# Designing a minibinder against a cyclase

A phenylalanine flanked by acidic side chains is the most distinctive residue of this mostly helical site on the target, a cyclase. A 94-residue minibinder faces it with its second and third helices.

Target sequence: MAYILVRHDVENFDEWKPHFDDHDDFRVESGQQSYQLYRTESDPNALVMLFEFDTMANARSFAQSDDLREKMTEAGVQGEPEIAYLEQIAAKTGTEQSA

Starting binder: GREELLREFEAAEREINAFNEEVEPYLRSEELREKLARSKARFERKREEFYALLEEGNEEKAFRLLKQIKEANRPRRRVMRALLERDAEERAAQ

Computed backbone of the complex, before any changes:
């Protein structure tokens, strides 16, 4: 599994979220397995997303696509997104301190 | 309008079906066959939703759904072709 961590601000979360939801088919067909979406506690328009992809090649193709860039503009994403390509090297699951 | 939406949906459906027929003979692993089956199932659910929206007269939502279907088809074809190419390379390496 490959991961993409994305951080960006949006103009208006309530306008952004429908665009994000409508884009799910595109992400699934691009190789997305799951995602986690977070809002910054002190700024609800500062978003953090962790996407799980089947391969790093698919993750990079998705993140670098013109389709994603167009969709971000339509959804009101501000500035340049911060994108990190990650491999999971450890995880702990359970009822304590799982994140 | 309704008639234009139906024509565009049917064209998208033909493209999706044509691609499925093109790749199906080359799906040699259970993993690849399951991946195509899941993609077909997702499309079938969207197809049912599209017709339901038209039956309700909700052309705006039907248009949005059609756009989603069409936009997802490009990565769908790209990802499937890449998997087939990798599978063929792995089999040839035996």
């Amino acid at each position: 599994m490959a991961y993409i961590l994305v951080r960006h601000d949006v103009e208006n979360f309530d306008e952004w979220k429908p665009h994000f939801d409508d884009h799910d088919d595109f992400r699934v067909e691009s190789g997305q397995q799951s995602y986690q979406l977070y809002r910054t506690e002190s700024d609800p328009n500062a978003l953090v997303m962790l996407f799980e992809f089947d391969t790093m090649a698919n993750a990079r193709s998705f993140a670098q696509s013109d389709d994603l860039r167009e969709k971000m503009t339509e959804a009101g994403v501000q500035g340049e997104p911060e994108i990190a390509y990650l491999e999971q090297i450890a995880a702990k699951t359970g009822t304590e301190q799982s994140a | 309008g309704r008639e234009e939406l139906l024509r565009e949906f049917e064209a998208a459906e033909r493209e999706i079906n044509a691609f499925n027929e093109e790749v199906e003979p080359y799906l040699r692993s259970e993993e690849l066959r399951e991946k195509l089956a899941r993609s077909k199932a997702r499309f079938e659910r969207k197809r049912e939703e599209f017709y339901a929206l038209l039956e309700e007269g909700n052309e705006e939502k039907a248009f949005r759904l059609l756009k989603q279907i069409k936009e997802a088809n490009r990565p769908r074809r790209r990802v499937m072709r890449a998997l087939l190419e990798r599978d063929a390379e792995e089999r040839a390496a035996q």

All structures and binding effects described here are predicted by computer rather than measured in a laboratory. Each variant is compared with the parent sequence, meaning the best design so far.

## 1. Position 72

Does swapping A to V at position 72 make this a worse binder?

Yes, it is predicted to bind far worse. Binder A72, in helix 3, rests against target D25, and with valine no reliable complex emerges. The branched side chain may be hard to accommodate in this sequence.

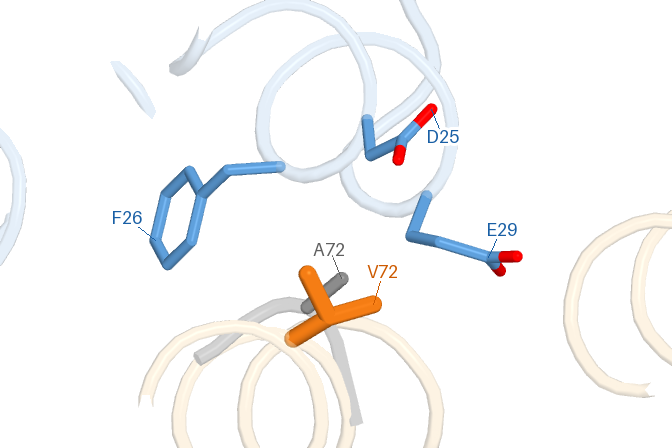
A to V at position 72, with the old side chain gray, the new one orange, and target D25, F26 and E29 blue. Dashes in these pictures mark polar contacts in a single prediction; a bond that most other predictions lack is treated as absent in the text.

## 2. Positions 75 and 76

What is the expected outcome of P to H at position 75 with R to H at position 76?

Binding is likely to be severely impaired. In helix 3, binder P75 nestles against target F26, E29 and S30, while binder R76 touches target E29. The variant cannot be placed with confidence, and neither swap can be blamed separately.

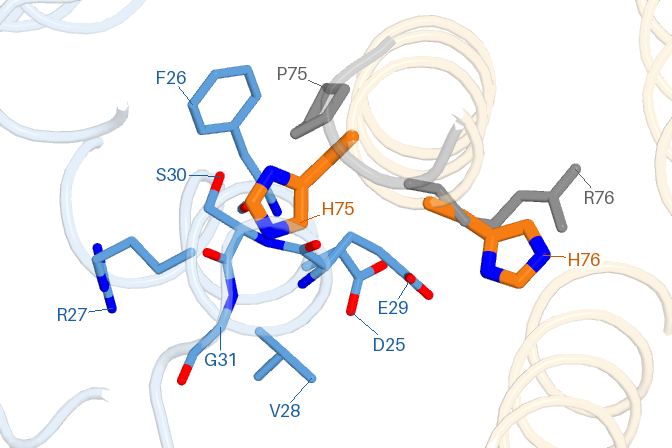
Histidines at positions 75 and 76, overlaid on the parent pose beside target D25 through G31.

## 3. Position 79

Is N in place of V at position 79 affinity-enhancing, affinity-reducing or neutral?

It is computed to be affinity-reducing. Binder V79, in helix 3, lies against target S30, whereas asparagine hydrogen-bonds to the backbone of target E29. That bond apparently fails to repay the lost packing.

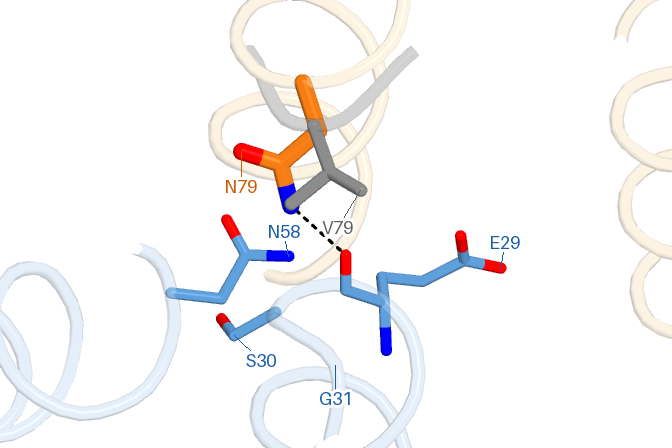
V to N at position 79, near target E29, S30, G31 and N58.

## 4. Positions 72 and 75

How does binding shift, if at all, with A to V at position 72 and P to A at position 75?

Predicted binding shifts downward. Binder V72 reaches target F26 and E29 as well as D25, and binder A75 keeps proline's contacts. Binder K67 gains a salt bridge to target E70, but binder R64 and Q68 let go of target D22, and binder E71 approaches the like-charged target D67. The setback is smaller than with V72 alone, suggesting that A75 helps accommodate it.

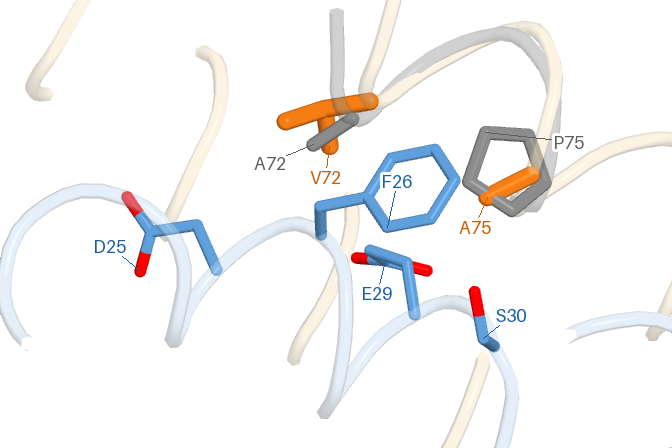
A to V at position 72 and P to A at position 75, with target D25, F26, E29 and S30.

## 5. Positions 71 and 75

True or false: E to A at position 71 with P to A at position 75 costs some binding?

False; predicted binding improves, and this becomes the parent sequence. Binder position 71, in helix 3, trades a salt bridge with target K71 for light contact with target F26 and D67, while binder A75 preserves proline's packing. Binder Q68 and R78 gain hydrogen bonds to target D22 and S30, respectively, and binder K67 no longer sits near the like-charged target K71. Two small, helix-friendly residues may seat the helix better, though their contributions are not separated.

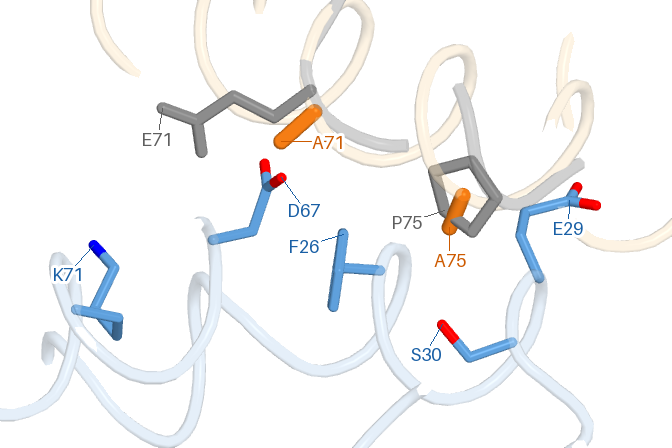
E to A at position 71 and P to A at position 75, with target F26, E29, S30, D67 and K71.

## 6. Position 78

Would R to L at position 78 help or hurt the interaction?

It is predicted to hurt badly. Binder R78, in helix 3, hydrogen-bonds to target S30 and S61. Leucine only grazes the latter, and its inability to bond with serine hydroxyls probably explains the loss.

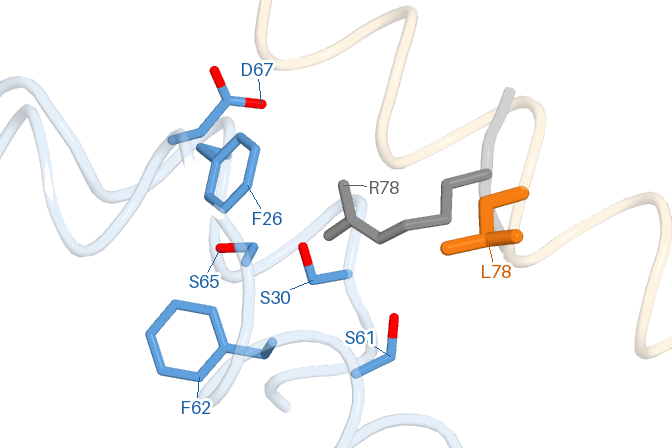
R to L at position 78, near target S30, S61 and F62.

## 7. Position 74

Is the binder worse after R to K at position 74?

Yes, it is modelled to bind worse. Binder R74, in helix 3, forms a salt bridge with target D67, but lysine finds no lasting partner. Since the charge is unchanged, arginine's reach and broad guanidinium group seem to matter.

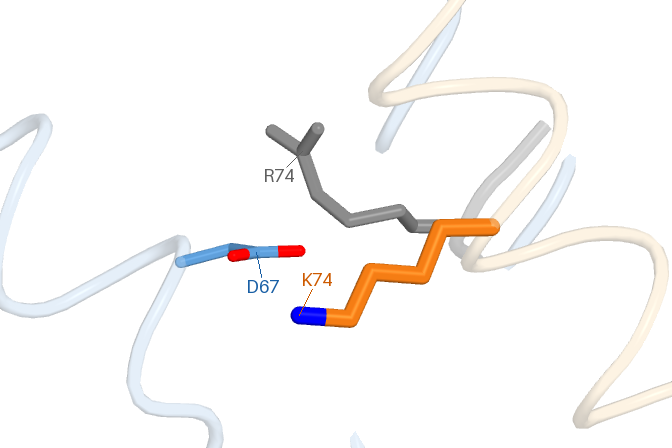
R to K at position 74, beside target D67.

## 8. Positions 46, 58 and 72

What is expected from combining K to M at position 46, N to D at position 58 and A to V at position 72?

Binding is likely improved, and all three swaps enter the parent sequence. In helix 2, binder M46 lies against target D25 in place of lysine's salt bridge, and binder R45 now pairs with that aspartate. Binder position 58, in a loop, has no stable target contact before or after. Binder V72 spreads across target D25, F26 and E29, although hydrogen bonds from binder Q68 to target D22 and binder R78 to target S61 are lost.

No swap earns sole credit. Still, the valine that failed earlier is now tolerated, perhaps because binder positions 71 and 75 are both alanine.

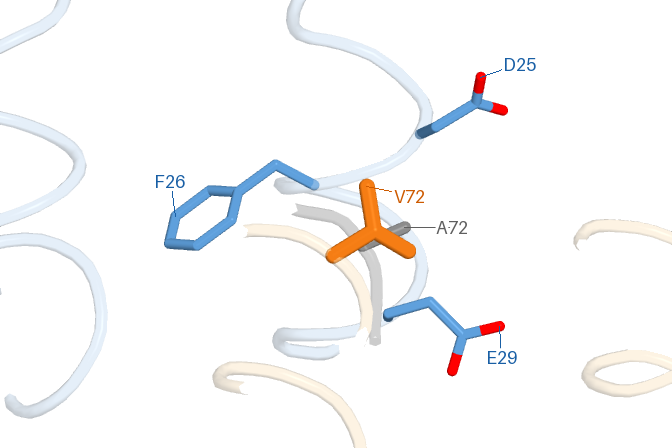
A to V at position 72, with target D25, F26 and E29.

## 9. Positions 42, 71 and 79

Taken together, do R to L at position 42, A to K at position 71 and V to S at position 79 enhance affinity, reduce it or leave it unchanged?

They sharply reduce predicted affinity. Binder L42, in helix 2, cannot keep arginine's salt bridges to target D25 and E29. Binder position 71 leaves target F26 and D67, and binder position 79 exchanges packing against target S30 for hydrogen bonds to target D54 and N58. The whole binder moves, so the cause cannot be pinned on one swap.

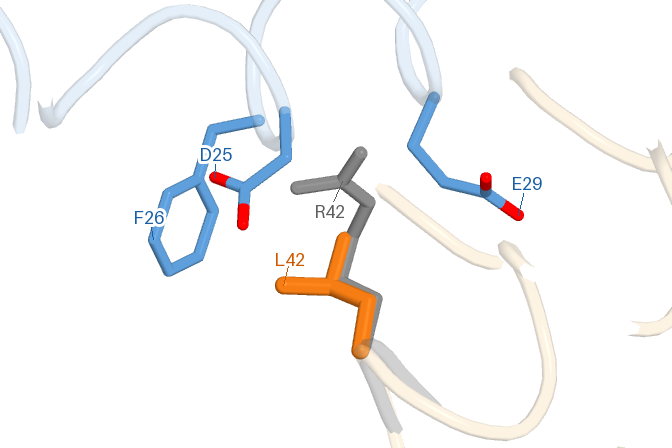
R to L at position 42, with the parent overlaid on the variant's pose near target D25, F26 and E29.

## 10. Position 39

Which way, if either, does S to M at position 39 move binding?

It moves steeply downward in the prediction. Binder S39, in helix 2, hydrogen-bonds to target E29, and the variant finds no dependable binding arrangement. Methionine's extra bulk or lack of a hydroxyl could be responsible.

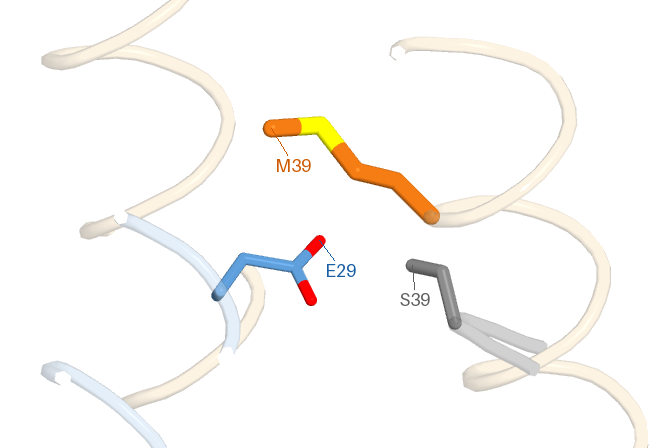
S to M at position 39, beside target E29.

## 11. Position 49

True or false: E to V at position 49 sacrifices some binding?

True, and the predicted loss is large. Binder E49, in helix 2, has no consistent target partner, yet the variant's placement becomes uncertain. Contacts do not explain this, though valine's lower helix propensity might contribute.

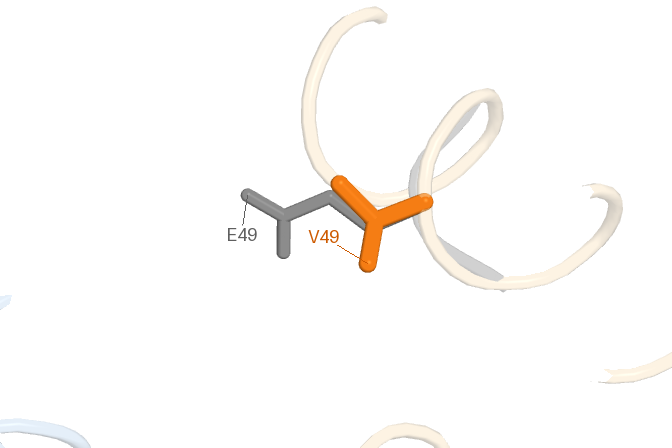
E to V at position 49, overlaid on the parent pose with no target residue close enough to draw.

## 12. Positions 68 and 75

Would Q to H at position 68 with A to K at position 75 help or hurt?

The pair is expected to hurt greatly. Binder Q68, in helix 3, hydrogen-bonds to the backbone of target D22, and binder A75 tucks against target F26, E29 and S30. No convincing complex remains. Lysine may crowd alanine's spot, but the histidine could also be at fault.

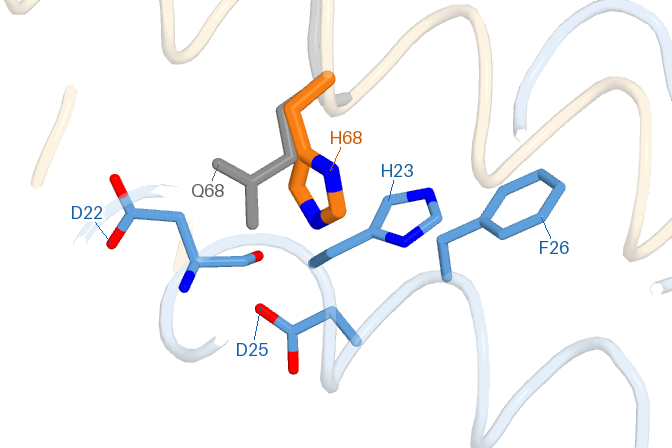
Q to H at position 68, overlaid on the parent pose near target D22, H23, D25 and F26.

## 13. Position 71

Does A to Y at position 71 leave a worse binder than the parent sequence?

Yes, predicted binding is weaker. Binder Y71 retains alanine's contacts with target F26 and D67 and adds a hydrogen bond to target E70. However, the salt bridges from binder K67 to target E74 and binder R74 to target D67 disappear, possibly displaced by the ring.

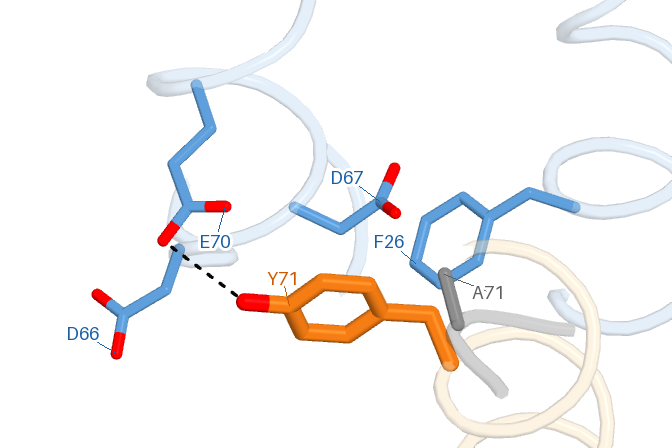
A to Y at position 71, with target F26, D66, D67 and E70.

## 14. Positions 39 and 71

What outcome is expected for S to H at position 39 with A to Y at position 71?

Binding is likely to be heavily impaired. In the parent sequence, S39 bonds to target E29 and A71 meets target F26 and D67; the variant has no trustworthy placement. Tyrosine alone does less harm, which points to an added cost from replacing the serine.

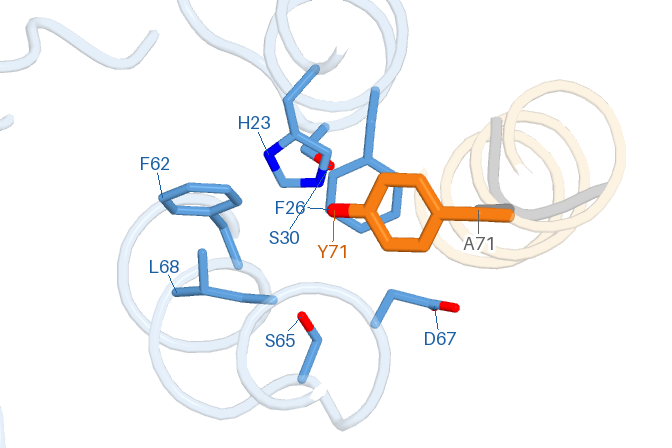
A to Y at position 71, overlaid on the parent pose near target F26, F62 and D67.

## 15. Position 76

Would you class R to H at position 76 as affinity-enhancing, affinity-reducing or neutral?

It is predicted to be affinity-enhancing, and the swap joins the parent sequence. Binder H76 keeps arginine's packing against target E29 and adds a hydrogen bond to it. This plausibly outweighs the packing lost between binder R42 and target E29, and between binder R78 and target S61. In hindsight, binder H75 is the likelier problem in variant 2, although the surrounding sequence differs.

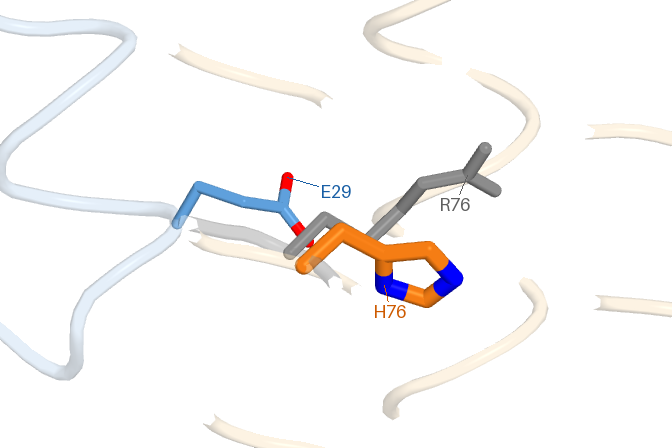
R to H at position 76, beside target E29.

## 16. Position 39

With binder H76 in place, how does binding respond to S to M at position 39?

Predicted binding falls sharply. The swap removes the hydroxyl that bonds to target E29, and again no well-defined complex results. Binder H76 apparently cannot compensate.

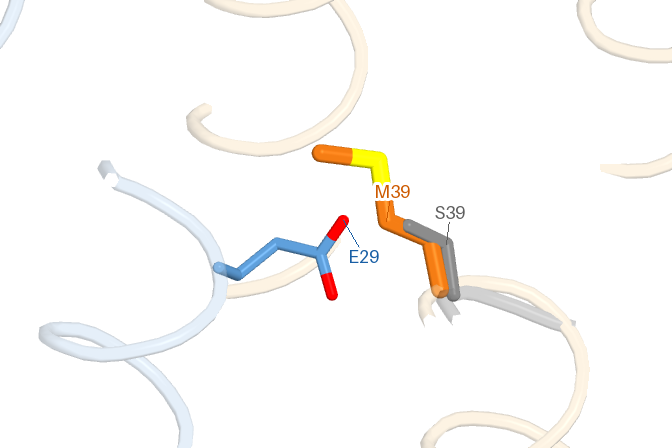
S to M at position 39, overlaid on the parent pose beside target E29.

## What this target wants

The best design is variant 15: GREELLREFEAAEREINAFNEEVEPYLRSEELREKLARSKARFERMREEFYALLEEGDEEKAFRLLKQIKAVNRAHRRVMRALLERDAEERAAQ

It carries M46, D58, A71, V72, A75 and H76. Its interface is modelled with confidence, and it is predicted to bind far better than the start.

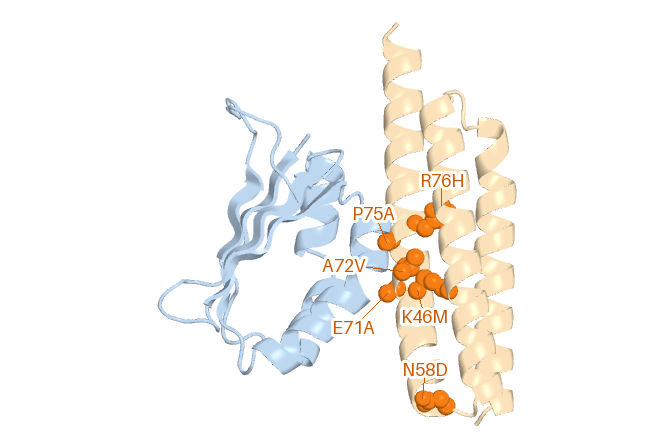
The final complex, with the target pale blue, the binder pale orange and side chains that differ from the start as orange spheres.

The predictions favor compact nonpolar side chains over target F26, supplied by binder A71, V72 and A75, with the valine succeeding only in designs that have both alanines. Nearby, binder M46 covers target D25, and binder V79 meets target S30 and N58.

Around this center, they favor well-placed polar partners. Target E29 takes hydrogen bonds from binder S39 and H76 and a salt bridge from binder R42, while target D25 pairs with binder R42 and R45. Binder K67 and R74 match target E74 and D67, respectively. Binder Q68 bonds to the backbone of target D22, and binder R78 to target S30.

On the binder, the predictions argue against bulky residues at positions 39 and 71 and probably 75, asparagine at 79, lysine at 74 and leucine at 78. Valine at 49 is also best avoided, even though that position makes no lasting contact with the target.